# Fitting an antibody to a KilA-N domain

This site poses a mixed chemical problem: arginines and lysines on the target's loops lie beside nonpolar side chains on its helices and strands. A binder must cover the greasy surface without stranding charged groups away from both water and a partner.

The target is a KilA-N domain-containing protein from Gammaproteobacteria: MNIIKFDFKGHQVGFNDDGWINATEAASRFGKRPNDWLILPDTVNYINALESTYQKIPYVKTSRARKDRGGGTWIHPKLAVRFARWLSVDFEIWCRAT

The starting binder is an antibody Fv: VH: EVQLVQSGAEVKKPGASVKVSCKASGYIFTYFYMYWVRQAPGQGLEWIGEIDIQEDETNFNEKFKSRATLTVDTSTSTAYLELSSLRSEDTAVYYCARGIEMDYWGQGTLVTVSS VL: DIQMTQSPSSLSASVGDRVTITCKASQNVDDDLAWFQQKPGKAPKGLIRSGSRRFSGVPSRFSGSGSGTDFTLTISSLQPEDFATYYCQQNYDDPVTFGQGTKVEIK

Here is the predicted structure of the unmutated complex.
């Protein structure tokens, strides 16, 4: 997995070659964690809708690697914008442009 | 609401096996690791192992590796711990706990091993 | 294996007291240290993760500090519901290990 870092307001956010975002890294900048978002009913319903509309594949993956080697929770591009909206409007707009 | 509901208490004889279930609800079961931890009466917490449900990969405390098996049934969102060749020192409450941070725990399953 | 040693093993305190519990790792664990609270007959409950970050819903009177090998859990003003046993836990290296626990009792 190749990790590409982009700068958002002085903080690096990791993406892989397939456009997945390191959600643990991104959420930590806002004092949050992805696990708190993934239990929300609206998030669960949205993921179920993605599965029924597109493909029944994992939209979230977790890596036990160390933080500097891609550790954390990674989120699929189709889910990433909704995740970014939960963090902040500014970050959501930035993710759409990227 | 996230819930982990474990199977009921078990009484076993030395040399037997036990299988504890942990049924998850309120989240997408395959997106999180499941940890198994035990606590002997009056004692501290001891990690048994973990399963990456998405990749179907297990990792064990070496102490239990030869006797413990972790499995899941994704159709019922249920995780299982099986511990074989039971001894009296295996008497403990067995817990499942969700995710690397163990943010949600089952209620515990008392397993008593006595002759 | 990384040993986690808590101090003290038990303490007695009054409501309103400031309580400090320490946890020492036998090797560096960076900030991969958590604190759990357990009441009799109940499963453990997460308080602190990553050395200093509270889980959602944990009162602000609970704080964690430290990194590397020396960690502290502080309860700034003890409440009646805080009488419990507290465990530190490292998840830096396998096997995952817990401290032996600190029992906080009412004076």
């Amino acid at each position: 997995m190749n990790i590409i870092k982009f700068d958002f307001k002085g903080h690096q956010v990791g993406f892989n070659d397939d456009g997945w975002i390191n959600a643990t890294e991104a959420a930590s900048r806002f004092g949050k964690r992805p696990n708190d978002w993934l239990i929300l009913p609206d998030t669960v319903n949205y993921i179920n809708a993605l599965e029924s509309t597109y493909q029944k594949i994992p939209y979230v993956k977790t890596s036990r690697a160390r933080k500097d080697r891609g550790g954390g929770t990674w989120i699929h591009p189709k889910l990433a914008v909704r995740f970014a909206r939960w963090l902040s409007v500014d970050f959501e707009i930035w993710c759409r442009a990227t | 609401e996230v819930q982990l509901v474990q199977s009921g208490a078990e009484v076993k004889k030395p040399g037997a096996s036990v299988k504890v279930s942990c049924k998850a609800s309120g989240y997408i079961f395959t997106y999180f690791y499941m940890y198994w931890v035990r606590q002997a009466p009056g004692q501290g917490l001891e990690w048994i192992g973990e399963i990456d449900i998405q990749e179907d990969e297990t990792n064990f405390n070496e102490k239990f590796k030869s006797r413990a098996t972790l499995t899941v049934d994704t159709s019922t969102s249920t995780a299982y711990l099986e511990l074989s060749s039971l001894r009296s020192e295996d008497t403990a409450v067995y817990y499942c706990a969700r995710g690397i941070e163990m943010d949600y725990w089952g209620q515990g399953t008392l397993v008593t091993v006595s002759s | 294996d990384i040993q986690m040693t808590q101090s003290p093993s038990s303490l007695s305190a009054s409501v309103g007291d400031r309580v400090t519990i320490t946890c020492k790792a036998s090797q560096n664990v960076d900030d991969d240290l958590a604190w759990f609270q357990q009441k009799p007959g109940k499963a453990p409950k997460g308080l602190i993760r990553s050395g200093s970050r509270r889980f959602s819903g944990v009162p602000s009177r609970f704080s964690g500090s430290g990194s590397g090998t020396d960690f502290t859990l502080t309860i700034s003003s003890l409440q009646p519901e805080d009488f419990a046993t507290y465990y530190c836990q490292q998840n830096y290296d396998d096997p995952v290990t817990f401290g032996q626990g600190t029992k906080v009792e009412i004076k």

H: and L: mark the binder's heavy and light chains, each numbered sequentially, and target residues have no prefix. Every structure and outcome here is a model's prediction, plausible but untested by experiment. Each round alters the incumbent, the best design so far.

## Round 1: H:Y31->M and H:F32->Y

In CDR-H1, H:Y31 lies against I47, P58 and V60 and hydrogen-bonds to the Y59 backbone, while H:F32 touches N35 and L38. What happens with methionine and tyrosine there?

The pair is predicted to be very harmful, and no reliable pose emerges. Losing one ring or adding a hydroxyl to the other could spoil the fit on this largely nonpolar patch.

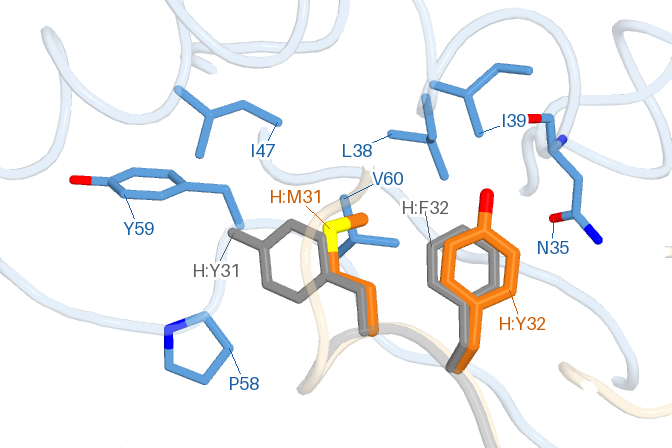
H:Y31->M and H:F32->Y are overlaid on the earlier pose near L38, I47 and V60, with old side chains gray, new ones orange and target residues blue. Here and below, any dashes link polar atoms that lie close in one sampled model; a bond that most other predictions lack is treated as absent in the text.

## Round 2: H:Y33->W and H:E50->T

H:Y33 rests on T62 and R64, and H:E50 in CDR-H2 forms a salt bridge with R64. How do a larger ring and a small neutral residue compare?

The rank hardly moves, so the incumbent stays. H:W33 touches only R64, and H:T50 has no lasting contact. Tryptophan's broad face may compensate for the lost bridge.

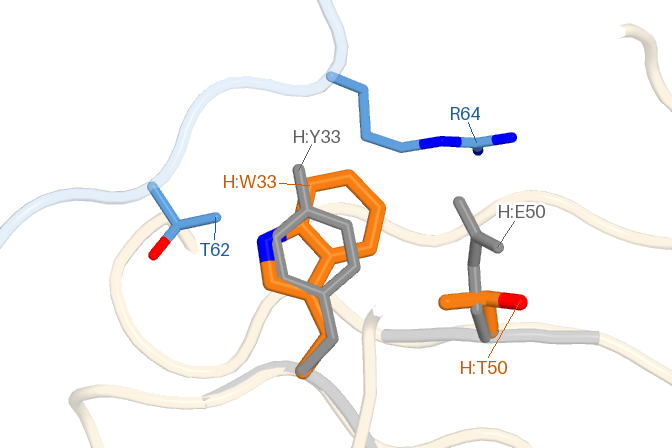
H:Y33->W and H:E50->T are shown with T62 and R64.

## Round 3: H:G26->L, H:Y31->F and H:E101->D

H:G26 grazes I39, H:Y31 covers the patch around V60, and H:E101 in CDR-H3 pairs with R33. What follows from adding bulk, removing a hydroxyl and shortening an acid?

This variant ranks far lower and cannot be placed with confidence. Both replacements of H:Y31 accompany a lost pose, suggesting that its hydroxyl matters, though neither is tested alone.

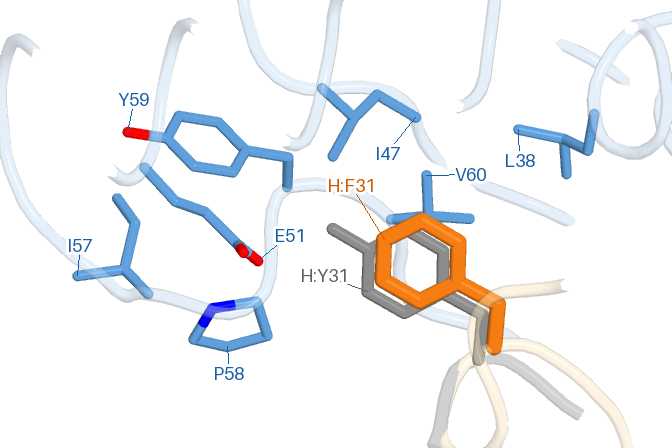
H:Y31->F is shown with I47, P58, Y59 and V60.

## Round 4: H:Y33->A and H:Q54->S

H:Y33 contacts T62 and R64, while H:Q54 in CDR-H2 touches P58 and hydrogen-bonds to the V60 backbone. How do smaller side chains fare?

They are predicted to be very harmful, leaving the pose uncertain. Alanine probably leaves a gap over R64, and serine may not reach the backbone.

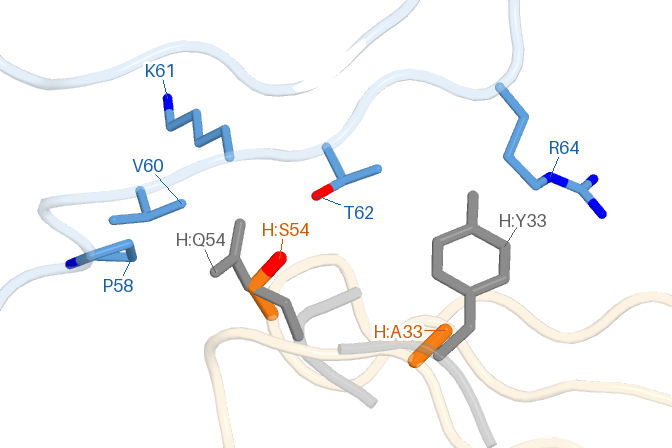
H:Q54->S and H:Y33->A are shown with P58, V60, T62 and R64.

## Round 5: H:Y33->F and H:E50->D

Both H:Y33 and H:E50 meet R64. What if the ring loses its hydroxyl and the acid loses a methylene?

The design ranks higher and becomes the incumbent. H:F33 still covers T62 and R64, and H:D50 keeps the salt bridge. L:D32 gains a bridge to K67, while L:D94 loses its own to R64. The trimmed pair may seat the arginine better, but the credit cannot be divided.

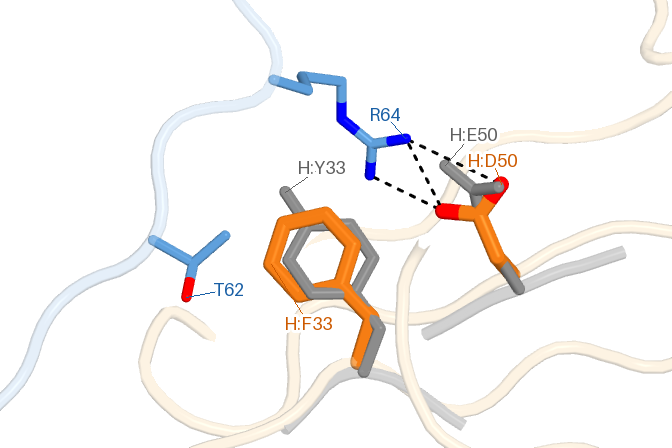
H:Y33->F and H:E50->D are shown with T62 and R64.

## Round 6: H:I100->T, L:R49->E and L:D94->N

H:I100 brushes T62, the framework residue L:R49 presses against the equally positive R33, and L:D94 now has no stable contact. What does a charge reversal with two neutral replacements do?

The set is predicted to be helpful, and all three substitutions carry forward. L:E49 forms a salt bridge with R33, while the other two positions engage no more than before. L:R53 also settles on R33 and H:E101 bonds to N35, though L:D93 releases R66. Turning repulsion into attraction is the likeliest explanation.

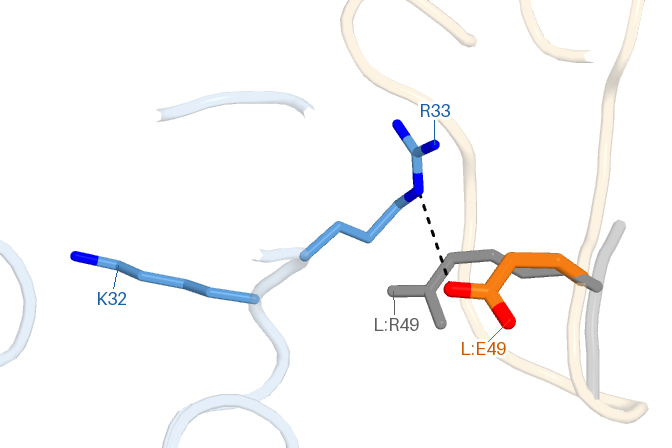
L:R49->E is shown with K32 and R33.

## Round 7: H:M102->L and L:P95->S

Neither H:M102 in CDR-H3 nor L:P95 in CDR-L3 steadily touches the target. Does replacing them matter?

The change is predicted to be harmless but brings no gain, and the incumbent stands. Both positions remain out of contact, although neighboring L:N94 now meets R64.

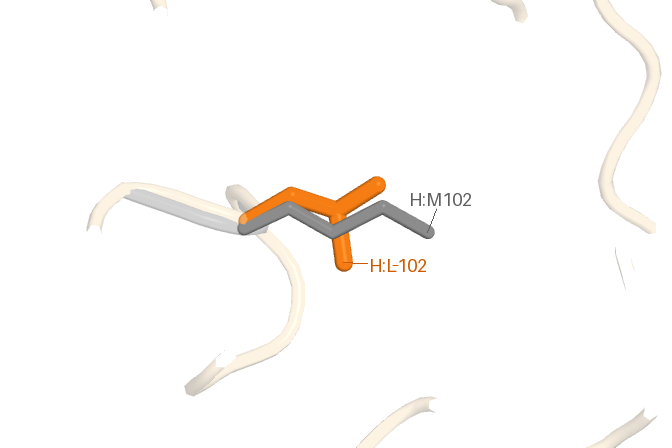
H:M102->L is shown, with no target residue close enough to draw.

## Round 8: H:D50->N and L:R53->W

H:D50 pairs with R64. In CDR-L2, L:R53 touches S28 and R33 and hydrogen-bonds to the S28 backbone. How do an amide and an indole serve instead?

Together they rank lower. H:N50 loses R64, and H-bonds from L:N91 to that arginine do not rescue the design. L:W53 lies on S28 and G31, away from R33. Either loss could contribute, though round 2 shows that the acid is sometimes dispensable.

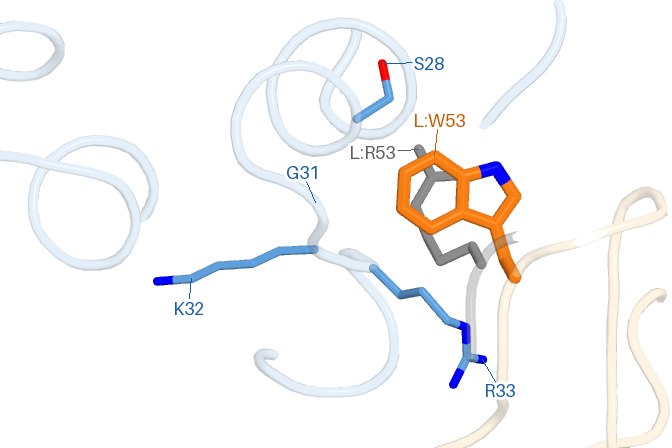
L:R53->W is shown with S28, G31 and R33.

## Round 9: H:N59->L, L:R53->T and L:S56->I

H:N59 in CDR-H2 skims R64, L:R53 holds S28 and R33, and L:S56 lies at the edge of R33 and D36. What do branched side chains bring?

The variant ranks level with the incumbent, which is retained. H:L59 rests on R64, L:I56 on D36, and L:T53 on R33 alone. The new packing may offset the loss of S28.

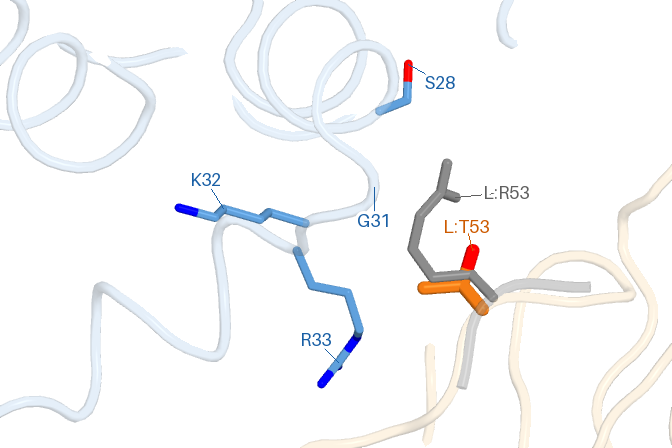
L:R53->T is shown with S28, G31 and R33.

## Round 10: H:I28->L, H:N59->Y and L:R53->Y

H:I28 in CDR-H1 sits on I47, H:N59 is marginal to R64, and L:R53 spans S28 and R33. Where do a leucine and two tyrosines lead?

They lead to a far lower rank. Yet H:L28 reaches V44 as well as I47, and H:Y59 covers R64. Like tryptophan, L:Y53 trades R33 for G31, which may be costly, but the contacts do not explain so large a drop.

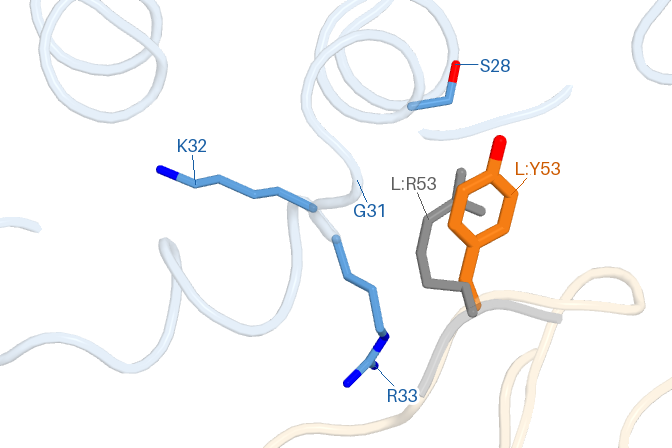
L:R53->Y is shown with S28, G31 and R33.

## Round 11: H:D50->Y, H:Q54->W and L:R53->E

The outgoing residues provide a bridge to R64 and backbone hydrogen bonds to V60 and S28, respectively. What is the effect of two rings and an acid?

It is predicted to be harmful. H:Y50 hydrogen-bonds to R64, H:W54 spreads over K56, I57 and P58, and L:E53 disengages. H:F33 also leaves T62. The added surface may not repay the lost polar interactions.

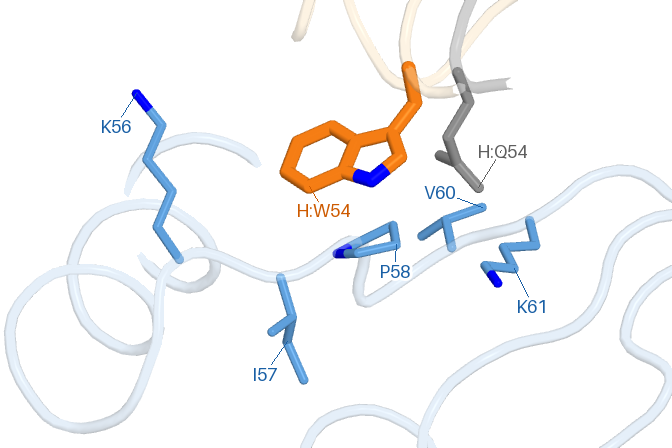
H:Q54->W is shown with K56, I57, P58 and V60.

## Round 12: H:F33->G, H:D50->E and L:E49->R

H:F33 covers T62 and R64, H:D50 pairs with R64, and L:E49 pairs with R33. What happens when the ring goes and the other two revert?

The result ranks far lower. H:E50 keeps the bridge, but H:G33 touches nothing steadily, and R33 now has both L:R49 and H:R98 nearby with like charge. The missing ring and renewed repulsion probably both count.

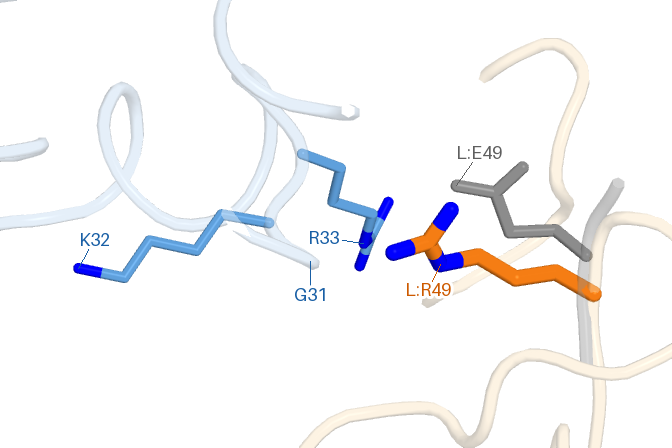
L:E49->R is shown with G31, K32 and R33.

## Round 13: H:Y27->F, H:D52->T and L:D30->T

H:Y27 grazes I39, H:D52 grazes T62 and R64, and L:D30 makes no regular contact. How much do these peripheral residues matter?

Replacing them is predicted to be harmful. Their own contacts change little and explain little, though H:T52 no longer nears R64 and L:E49 loses its packing on R33. Removing two acids may weaken the predicted attraction to this basic surface.

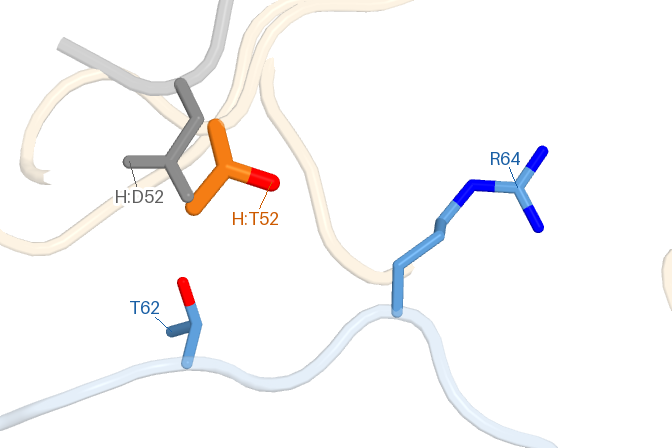
H:D52->T is shown with T62 and R64.

## Round 14: H:I28->D and H:D50->V

H:I28 leans on I47, and H:D50 balances R64. What if the nonpolar position becomes acidic and the acidic one nonpolar?

The variant ranks far lower, with no dependable pose. Aspartate would bring negative charge near I47 and the acidic E51, while valine offers R64 no polar partner. Either could be responsible.

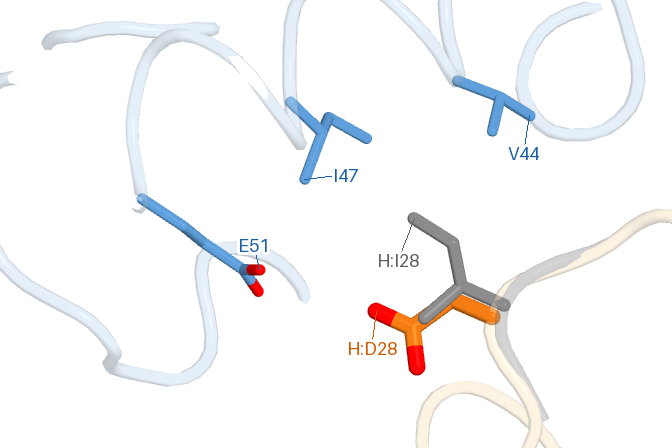
H:I28->D is overlaid on the earlier pose near V44, I47 and E51.

## Round 15: H:I28->K and H:R98->S

H:I28 touches I47, while H:R98 in CDR-H3 only brushes N35 and I39. How does adding a positive charge at one position and removing it at the other play out?

The pair is predicted to be helpful and gives a new incumbent. H:K28 keeps I47, hydrogen-bonds to N48 and forms a salt bridge with E51. H:S98 makes no steady contact, but H:F32 gains I39, and H:T100 meets T62 and takes over N35 from H:E101. Lysine's greasy stem and charged tip seem suited to this helix, though removing the arginine may also help.

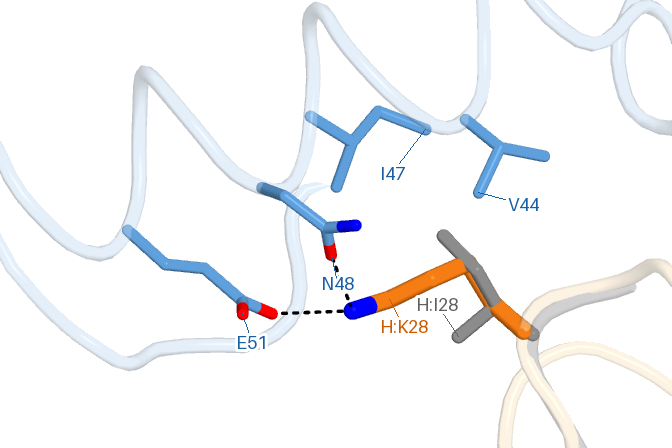
H:I28->K is shown with I47, N48 and E51.

## Round 16: H:F32->R and H:N59->S

H:F32 now lies on N35, L38 and I39, and H:N59 skims R64. What do arginine and serine make of these places?

They are predicted to be very harmful. H:R32 hydrogen-bonds to N35 and T62 but abandons L38 and I39, while H:S59 stays marginal. H:T100 loses N35, and H:D103 nears the like-charged D36. Putting a charge in place of nonpolar packing is the probable cause.

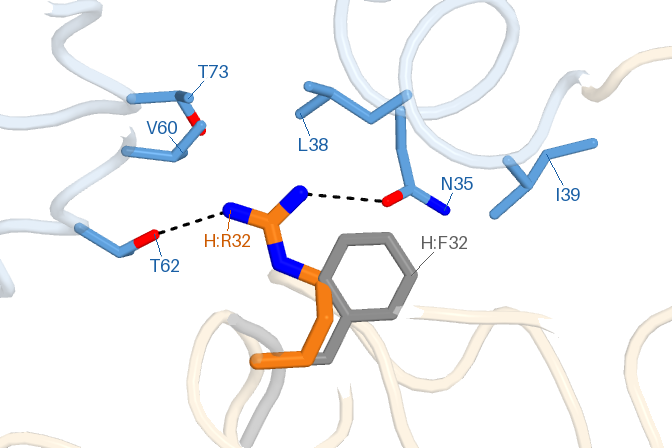
H:F32->R is shown with N35, L38, I39 and T62.

## Round 17: H:Q54->I and L:R53->E

H:Q54 touches P58 and bonds to the V60 backbone, and L:R53 rests on S28 and R33. How do isoleucine and glutamate compare?

The design ranks lower. H:I54 meets P58 and K61 but lacks the hydrogen bond, as tryptophan did. L:E53 only grazes S28, K32 and R33, so an opposite charge nearby does not guarantee a salt bridge. Both losses plausibly contribute.

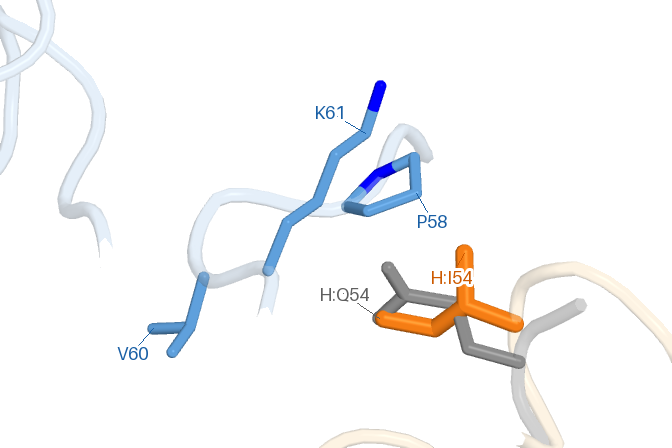
H:Q54->I is shown with P58, V60 and K61.

## Round 18: H:Y104->A and L:F55->D

H:Y104 in CDR-H3 covers I39, and L:F55 in CDR-L2 lies against R33. What follows when alanine and aspartate replace the rings?

The pair ranks lower. H:A104 loses I39, and L:D55 scarcely reaches R33. Broad aromatic faces appear to suit these spots better.

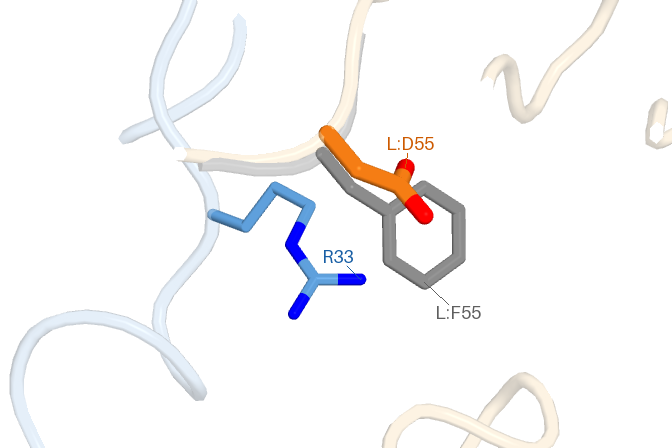
L:F55->D is shown with R33.

## The resulting design

The incumbent from round 15 is the best overall, ranking far higher than the start with a confidently predicted interface. It carries H:I28->K, H:Y33->F, H:E50->D, H:R98->S, H:I100->T, L:R49->E and L:D94->N.

Its sequence is: VH: EVQLVQSGAEVKKPGASVKVSCKASGYKFTYFFMYWVRQAPGQGLEWIGDIDIQEDETNFNEKFKSRATLTVDTSTSTAYLELSSLRSEDTAVYYCASGTEMDYWGQGTLVTVSS VL: DIQMTQSPSSLSASVGDRVTITCKASQNVDDDLAWFQQKPGKAPKGLIESGSRRFSGVPSRFSGSGSGTDFTLTISSLQPEDFATYYCQQNYDNPVTFGQGTKVEIK

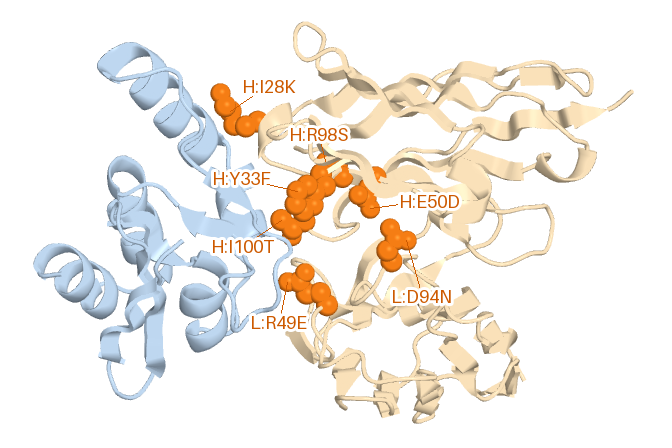
The final complex shows the target in pale blue, the binder in pale orange and side chains that differ from the start as orange spheres.

## What this target wants

The predictions favor arginines met by both an acid and a ring: H:D50 and H:F33 for R64, and L:E49, H:D103 and L:F55 for R33. L:D31 and L:D93 supply acids for K67 and R66, and L:Y92 also holds R66.

They favor aromatic cover on the nonpolar patch, from H:Y31 over I47 and V60, H:F32 over L38 and I39, and H:Y104 over I39. Polar partners complete the fit: H:K28 for N48 and E51, H:Q54 for the V60 backbone, and H:T100 for N35.

Because substitutions come in groups, the cautions are inferences. The predictions disfavor replacing H:Y31, H:F32 or H:Q54, shrinking H:F33 to alanine or glycine, restoring a positive charge at L:49, placing an acid at H:28, and putting a ring or an acid at L:53.